Q: How can an antibody grip a surface where exposed hydrophobic side chains lie among arginines, carboxylates and loops? That is the problem at this site on 2-amino-4-hydroxy-6-hydroxymethyldihydropteridine pyrophosphokinase from Gammaproteobacteria.

The target is: MTRVYVSIGSNIEPDYHVRAAVRALRERFGELVVSPVYRNPAVGFDGNDFYNLAVGFDTDLEPEALADWFRELEAKYGRRRGEGKFAARTLDLDLLTWDQAVIDRPGLRLPRDEILRYAFVLKPLADIAGDEHHPELHRSYRDLWADFQGEHEGMTRLELTP

The starting Fv is: VH: QVQLQQSGAELVKPGASVKISCKASGVTDTLLYFNWVKQRPGKGLEWIGQINLQFGYPNYNGKFKGKATLTADKSSSTAYMQLSSLSSEDSAVYFCAREFVVGGIPMMVYWGQGTSVTVSS VL: DIQMTQTTSSLSASLGDRVTISCRASQDVDGYFNWYQQKPDGTVKLLIYYADFLQSGVPSRFSGSGSGTDYSLTISNLEQEDIATYFCQQSTMGRSTFGGGTKLEIK

Predicted starting complex, target first:
């Protein structure tokens, strides 16, 4: 069993889709650690606000099998790769970490750079894995969030419990 | 208004190293990433990599691993690129560009003027 | 990694023409796709982001289109200042790949 953390996002009916994603993950993988849900404005262009959260769980699946499962779940909710620019982003799931693994091969990079790039990834991760350390920086996610100076003033915590 | 100021042209010998800089100035902002782009004479643009200014965490194009080393100084808002073991193929103009993200899509909005590196024997 | 192909390396057109520049990605880039202009003096600027959004300050005669693996940049009513090389770029997964460029000349 390997501890993994996953980022979840939605900007189309996001309350419904976030709840659906968490339900699907719980049914497939069992016990989850679920972060608070955050609303993020569509900065820099017109679009719907995103809901973002992080989820942790234990699994025997390898990163590639997890990614395949995530792509199938996304497809169930109407995401169609390759068919339209800005195809509806009803549900996005991304593997952020797979234990302390550092992987850099075609189609797979762990830990994900998005952890250090976006408040809406780092904050939820720090909420549920604050004492855990980034595999390459060797700093806790709590400390990384405390030092984070990227844009986050528009991000608000929601009272949604998925 | 963000401005990127790159260091001046370099004339270097084969086998040497060079370190070029890119300093951001303007309004205070939260743009965290510097990108580096290579352009050989008469050729297209080639992405070298990027560095997270906040945490000093680089991400390289595999072609440039071992050739380029990216560092950053957060206090001066300056990114650096060191090129090692220079050869004639490294003669190029090197651009820095600051990343802006729209809808989760990174794009290079702010570009420096370019730094010419010439490797000659 | 994702390869970006601009099969037309140079293109000649007349003032006032409508010009289309094509770019193909080796795999679906899901709209993580931008266009850049490089003027003859070497200056680079962003024209189109997210496949079809026009960057601030770019004339409305520029437009982008496409999805999946196939994208294009269109310049309507070509003007002298549009002499430049045009590059497509994908930006998925925090990485960038540029196309080889299409040099546009006025005949």
């Amino acid at each position: 069993m390997t501890r993994v953390y996953v980022s979840i996002g939605s900007n189309i009916e996001p309350d419904y889709h976030v709840r659906a994603a968490v339900r699907a993950l719980r049914e497939r993988f069992g016990e989850l650690v679920v972060s608070p849900v955050y609303r993020n404005p569509a900065v820099g262009f017109d679009g719907n606000d995103f809901y973002n959260l992080a989820v942790g769980f234990d699994t025997d699946l390898e990163p590639e099998a997890l990614a395949d499962w995530f792509r199938e779940l996304e497809a169930k909710y109407g995401r169609r790769r390759g068919e339209g620019k800005f195809a509806a982003r009803t549900l996005d799931l991304d593997l952020l970490t797979w234990d302390q693994a550092v992987i850099d091969r075609p189609g797979l990079r762990l830990p994900r750079d998005e952890i250090l790039r976006y408040a809406f990834v780092l904050k939820p991760l720090a909420d549920i894995a604050g004492d855990e350390h980034h595999p390459e920086l060797h700093r806790s996610y709590r400390d990384l969030w405390a030092d984070f100076q990227g844009e986050h003033e528009g991000m608000t915590r929601l009272e949604l419990t998925p | 208004q963000v401005q990127l100021q790159q260091s001046g042209a370099e004339l270097v010998k084969p086998g040497a190293s060079v370190k070029i800089s890119c300093k951001a100035s303007g309004v205070t902002d939260t743009l965290l990433y510097f990108n580096w782009v290579k352009q050989r004479p008469g050729k297209g643009l080639e992405w070298i990599g990027q560095i997270n200014l906040q945490f000093g965490y680089p991400n390289y194009n595999g072609k440039f691993k071992g050739k380029a080393t990216l560092t950053a100084d957060k206090s001066s808002s300056t990114a650096y690129m060191q090129l090692s073991s220079l050869s004639s193929e490294d003669s190029a103009v090197y651009f820095c560009a600051r990343e802006f993200v729209v809808g989760g899509i990174p794009m290079m909005v702010y570009w420096g003027q370019g730094t010419s590196v010439t490797v000659s024997s | 990694d994702i390869q970006m192909t601009q099969t037309t390396s140079s293109l000649s057109a007349s003032l006032g023409d409508r010009v289309t520049i094509s770019c193909r990605a080796s795999q679906d880039v899901d709209g993580y796709f931008n266009w850049y202009q490089q003027k003859p003096d070497g200056t680079v600027k962003l024209l189109i982001y997210y496949a079809d959004f026009l960057q601030s300050g770019v004339p409305s005669r520029f437009s982008g289109s496409g999805s999946g693996t196939d994208y294009s940049l269109t310049i309507s009513n070509l003007e002298q200042e549009d002499i430049a090389t045009y590059f497509c770029q994908q930006s998925t997964m925090g990485r960038s790949t540029f196309g080889g460029g299409t040099k546009l000349e006025i005949k």

A: It needs to cover hydrophobic surface while giving polar groups partners. Every structure and effect described here is computed, not measured. Numbering is sequential along each chain, with H: for heavy, L: for light and no prefix for target residues.

Q: What do H:L31N and H:Y33W do in CDR-H1?

A: Predicted binding is improved, and both are kept. H:L31 has no stable partner, whereas H:N31 hydrogen-bonds to the L116 backbone and lies against F148 and G150, which H:L32 releases. H:W33 gives up tyrosine's hydrogen bond to D113 but covers D113 and L116 as well as R117. Either the amide or the broader ring could account for the gain.

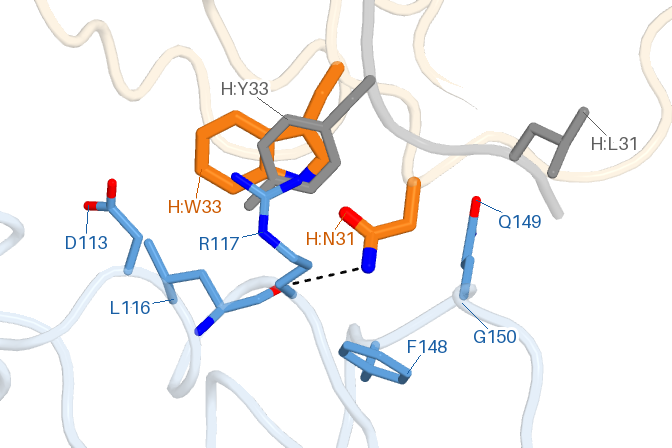
H:Y33W and H:L31N are shown near D113, L116, R117 and F148, with old side chains gray, new ones orange and target residues blue. Dashes in these pictures mark polar contacts in a single prediction; the text goes by what most predictions agree on, which may be fewer bonds.

Q: What about L:Y50Q in CDR-L2 with L:G94R in CDR-L3?

A: Predicted binding is weaker than for the best design so far. Glutamine loses the tyrosine's packing against F86 and A87 and its hydrogen bonds to R89 and the A87 backbone. L:R94 brings positive charge near R112, and two salt bridges elsewhere disappear. Lost contact and repulsion may both contribute.

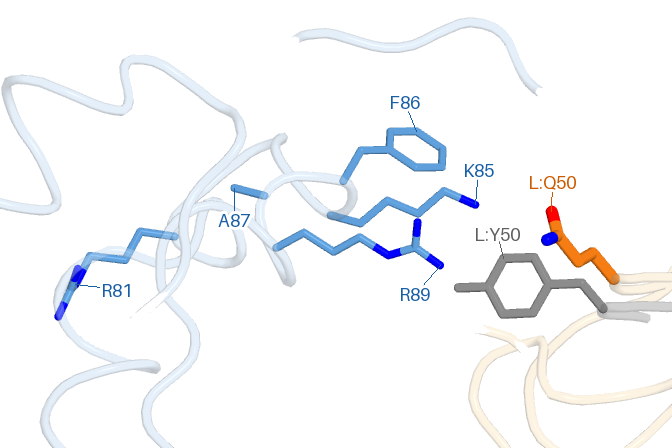
L:Y50Q is shown with F86, A87 and R89.

Q: And H:V101W in CDR-H3 with L:D30Y in CDR-L1?

A: The modelled interface deteriorates sharply. Beforehand, H:V101 rests against Y118 and L:D30 forms salt bridges with R79, R81 and R89. The variant cannot be placed reliably, so crowding at Y118 and lost charge pairing are only possible explanations.

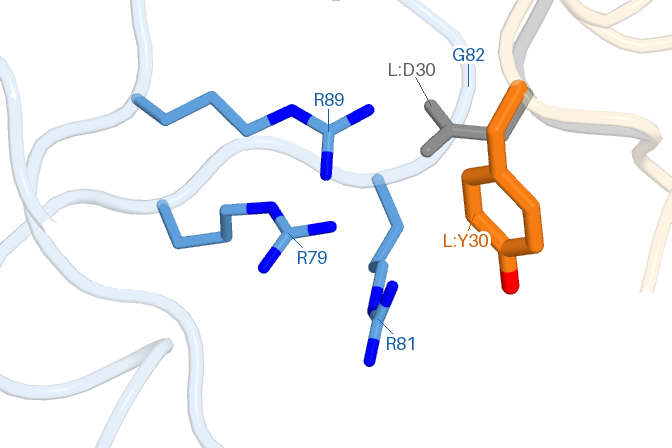
L:D30Y is shown with R79, R81 and R89.

Q: How does H:T30V in CDR-H1 fare with H:E99V in CDR-H3?

A: Predicted binding is reduced. H:V30 touches Q149 without threonine's hydrogen bond, and H:V99 hardly reaches R117, glutamate's salt-bridge partner. Leaving that arginine without its countercharge is a plausible cost, despite a new hydrogen bond from H:Q50 to D113.

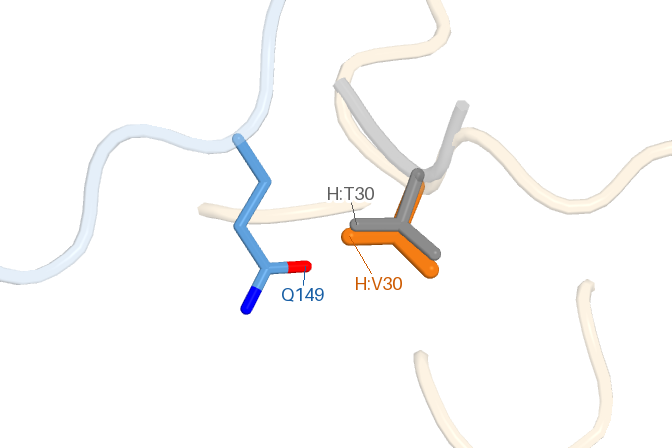
H:T30V is shown beside Q149.

Q: What follows from H:Y57F in CDR-H2 with L:D30W?

A: The pair is predicted to weaken binding greatly. Without the hydroxyl, H:F57 loses hydrogen bonds to R109 and E136, and it also leaves H134 and L137. L:W30 only grazes the target where aspartate pairs with the arginine cluster.

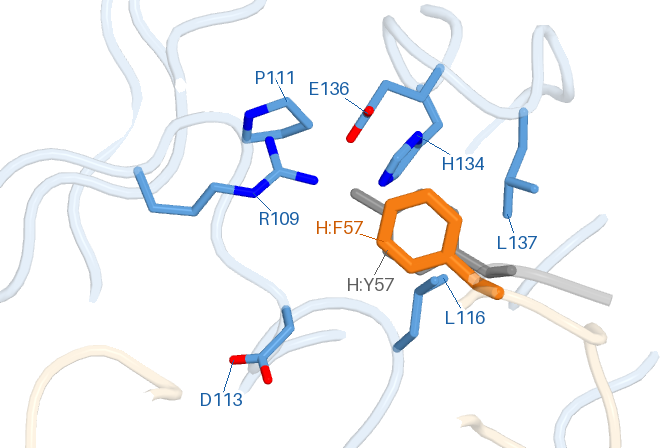
H:Y57F is shown with R109, L116, H134, E136 and L137.

Q: Suppose the edits are H:W33F, H:V102I in CDR-H3 and L:F53N in CDR-L2?

A: Predicted binding is weaker. H:F33 keeps R117 but loses D113 and L116, H:I102 adds F45 to the existing G44 contact, and L:N53 lets go of K85. The smaller ring at H:33 may cover too little, though this trial does not isolate it.

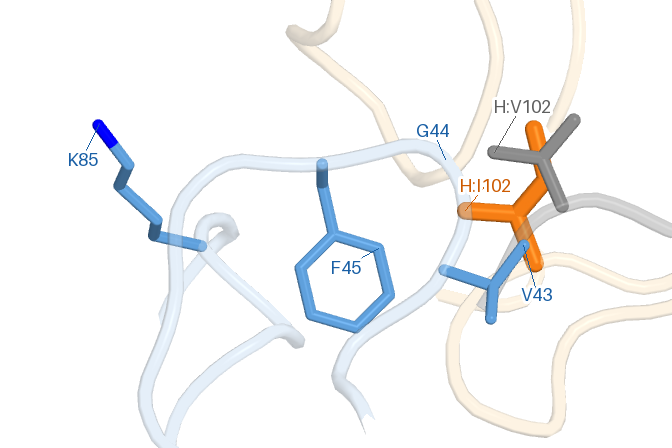
H:V102I is shown with V43, G44 and F45.

Q: What about H:Y57F and L:F53N with L:Y32H in CDR-L1?

A: Predicted binding is essentially unchanged, and the edits are not kept. H:F57 again loses its hydrogen bonds but still meets L116, E136 and L137. Either residue at L:32 merely brushes R89, and L:N53 loosens the K85 contact. Since H:Y57F is tolerated here, L:D30W becomes the likelier cause of that pair's large loss.

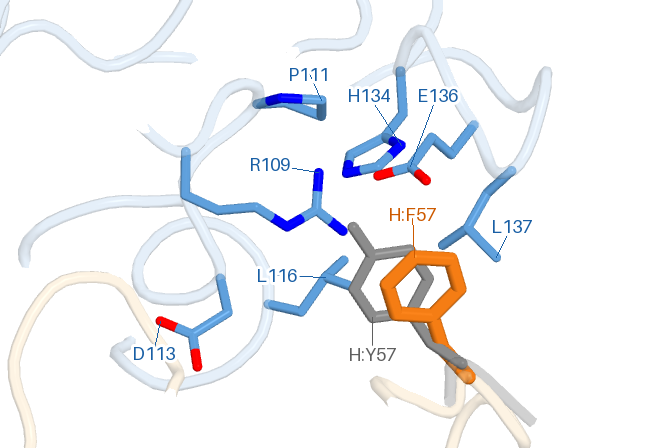
H:Y57F is shown among L116, E136 and L137.

Q: And H:Q54Y in CDR-H2 with the framework edit L:Y49K?

A: Predicted binding is greatly reduced. H:Q54 hydrogen-bonds to the backbone of D147 and Q149, while L:Y49 has no lasting contact. A bulky ring may fit that backbone less well than an amide, but the variant's placement is too uncertain to tell.

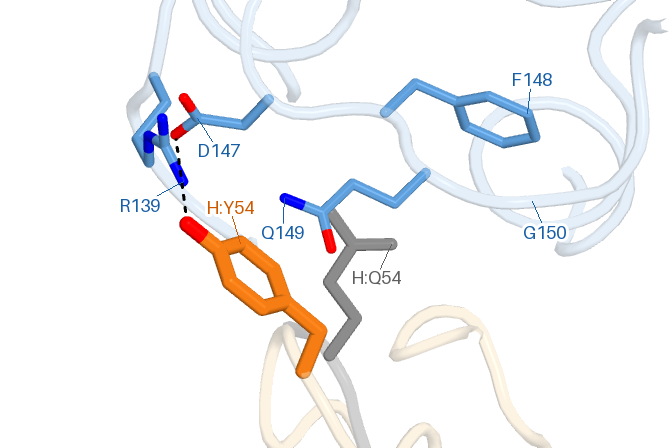
H:Q54Y is shown with D147, F148 and Q149.

Q: What happens with H:N31F and L:G94K?

A: The modelled interface deteriorates badly, leaving no dependable pose. Phenylalanine cannot reproduce asparagine's side-chain hydrogen bond to the L116 backbone. Lysine replaces a glycine that skims D113 and might, like arginine earlier, be repelled by R112.

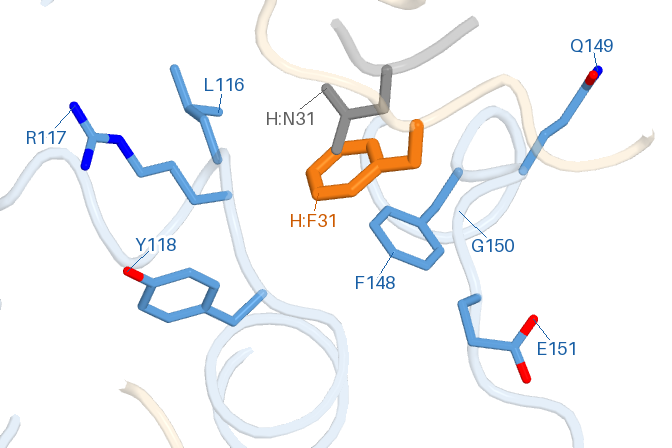
H:N31F is shown with L116, F148 and G150.

Q: How about H:Q54N and L:F53N with L:M93L in CDR-L3?

A: Predicted binding is stronger, and all three are carried forward. The shorter H:N54 retains the hydrogen bonds to the D147 and Q149 backbone while releasing F148. Nearby, H:F55 gains contact with D147 and H:K74 hydrogen-bonds to Q149. L:N53 loses K85, and L:L93 keeps G107 but leaves R112. A closer fit around D147 and Q149 may help, though no single edit can take the credit.

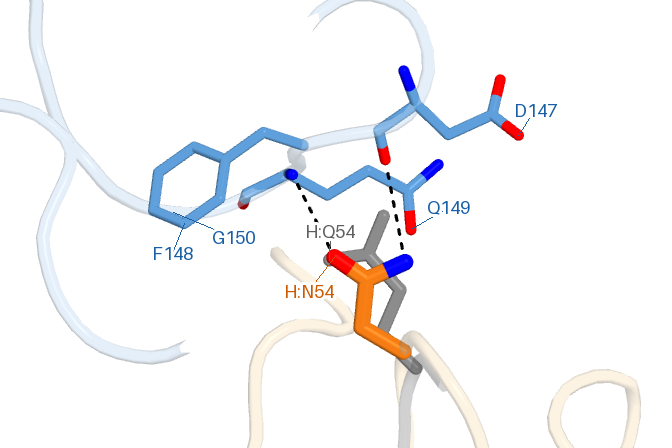
H:Q54N is shown with D147, F148 and Q149.

Q: What do H:V101R and H:P106S do in CDR-H3?

A: Predicted binding is much weaker than for the best design so far. H:R101 keeps the Y118 contact and forms a salt bridge with E114, but sits close to R112 and R117. Serine loses proline's faint contact with R117 and Y118. The antibody shifts, shedding heavy-chain contacts with R109 and D104. Repulsion may outweigh the new charge pair.

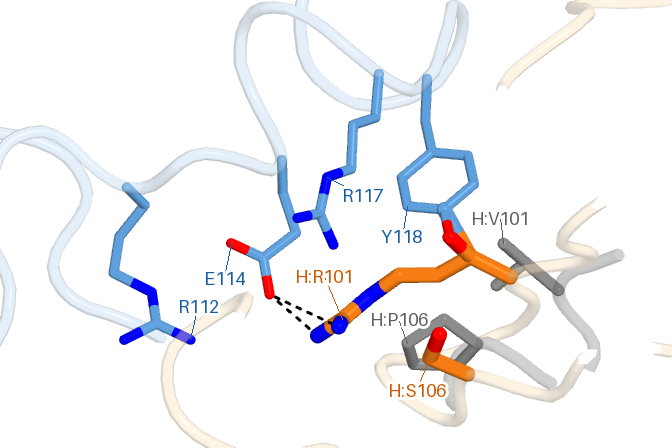
H:V101R and H:P106S are shown in an overlay with R112, E114, R117 and Y118.

Q: And H:N54G with H:Y57D?

A: They are predicted to weaken binding severely, and the new contacts cannot be trusted. Glycine removes the amide that bonds to D147 and Q149. Aspartate removes the ring lying against L116, H134, E136 and L137, and could put like charge beside E136.

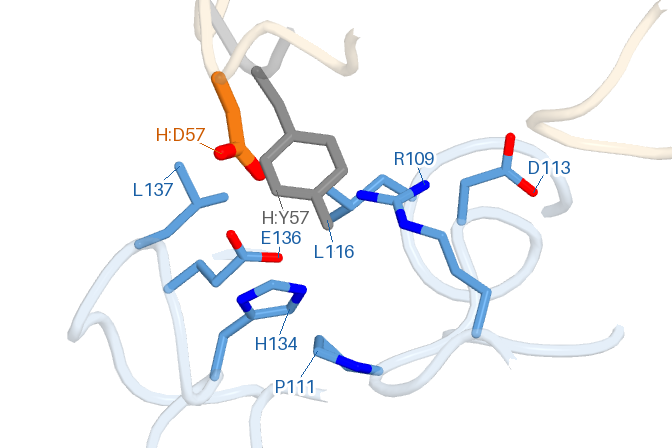
H:Y57D is shown in an overlay with L116, H134, E136 and L137.

Q: What comes of H:D29Y and H:T30I in CDR-H1?

A: The modelled interface improves, and both are kept. Where aspartate scarcely meets Q149, H:Y29 spreads across Q149, G150, E151 and E153, hydrogen-bonding to E153. H:I30 packs against Q149, and both it and H:N31 form backbone-to-backbone hydrogen bonds with that residue. Better coverage and less negative charge beside this acidic loop probably outweigh contacts lost elsewhere with L137, R109 and D104.

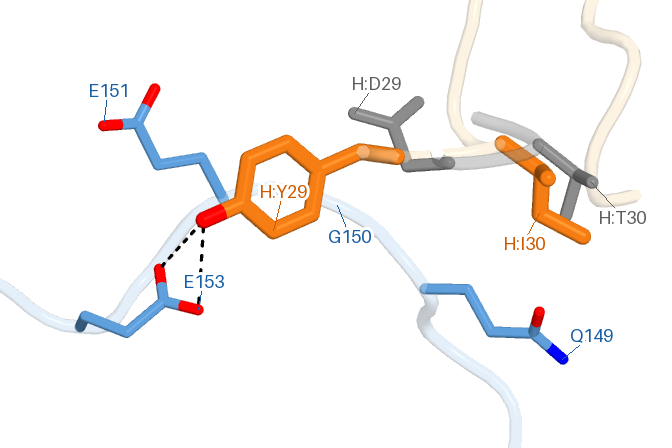
H:D29Y and H:T30I are shown with Q149, G150, E151 and E153.

Q: What about H:W33T with H:F55R in CDR-H2?

A: Predicted binding is far weaker, with no reliable placement. H:W33 covers D113, L116 and R117, while H:F55 sits against L116, L144, D147 and F148. Threonine is probably too small for the first surface, and arginine poorly suited to the largely hydrophobic second.

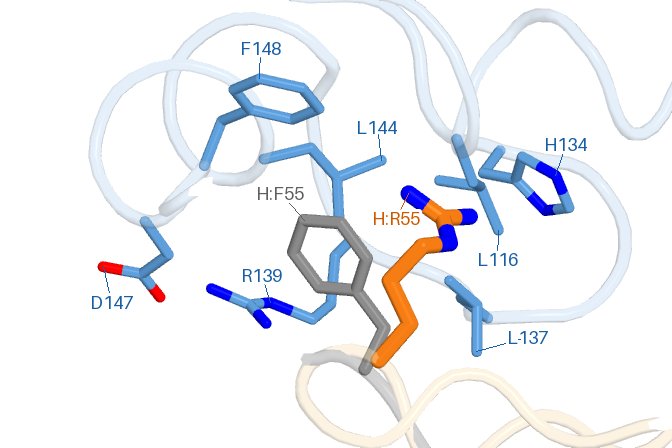
H:F55R is shown in an overlay with L116, L144, D147 and F148.

Q: Which design is best overall?

A: It carries H:D29Y, H:T30I, H:L31N, H:Y33W, H:Q54N, L:F53N and L:M93L. Its predicted binding is much stronger than the starting design's, and its interface is modelled with confidence.

Its sequence is: VH: QVQLQQSGAELVKPGASVKISCKASGVTYINLWFNWVKQRPGKGLEWIGQINLNFGYPNYNGKFKGKATLTADKSSSTAYMQLSSLSSEDSAVYFCAREFVVGGIPMMVYWGQGTSVTVSS VL: DIQMTQTTSSLSASLGDRVTISCRASQDVDGYFNWYQQKPDGTVKLLIYYADNLQSGVPSRFSGSGSGTDYSLTISNLEQEDIATYFCQQSTLGRSTFGGGTKLEIK

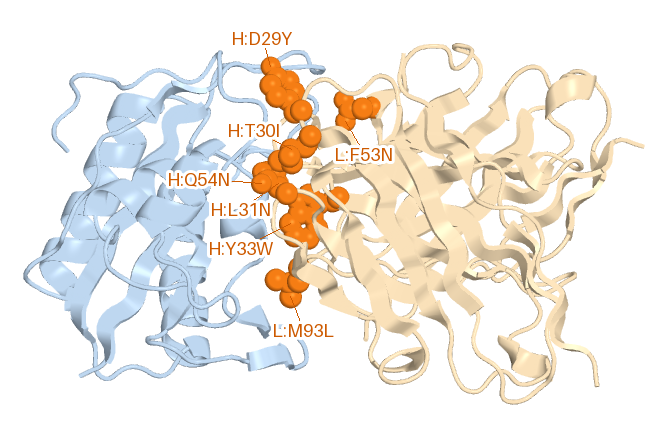
The final complex shows the target pale blue, the binder pale orange and the changed side chains as orange spheres.

Q: What does this target want from a binder?

A: The predictions favor aromatic cover around L116 from H:W33, H:F55 and H:Y57, whose hydroxyl appears dispensable in at least one setting. They favor small amides at H:31 and H:54 that bond to target backbone, with H:Y29 and H:I30 lying along the Q149 loop. They also favor retaining carboxylates at H:99 and L:30 opposite R117 and R79, compact H:V101 against Y118, and L:Y50 against F86 and R89.

Because the edits come in groups, these preferences are inferences. The predictions argue against shrinking the central aromatics, replacing those amides or carboxylates with hydrophobic side chains, and adding positive charge near R112 and R117.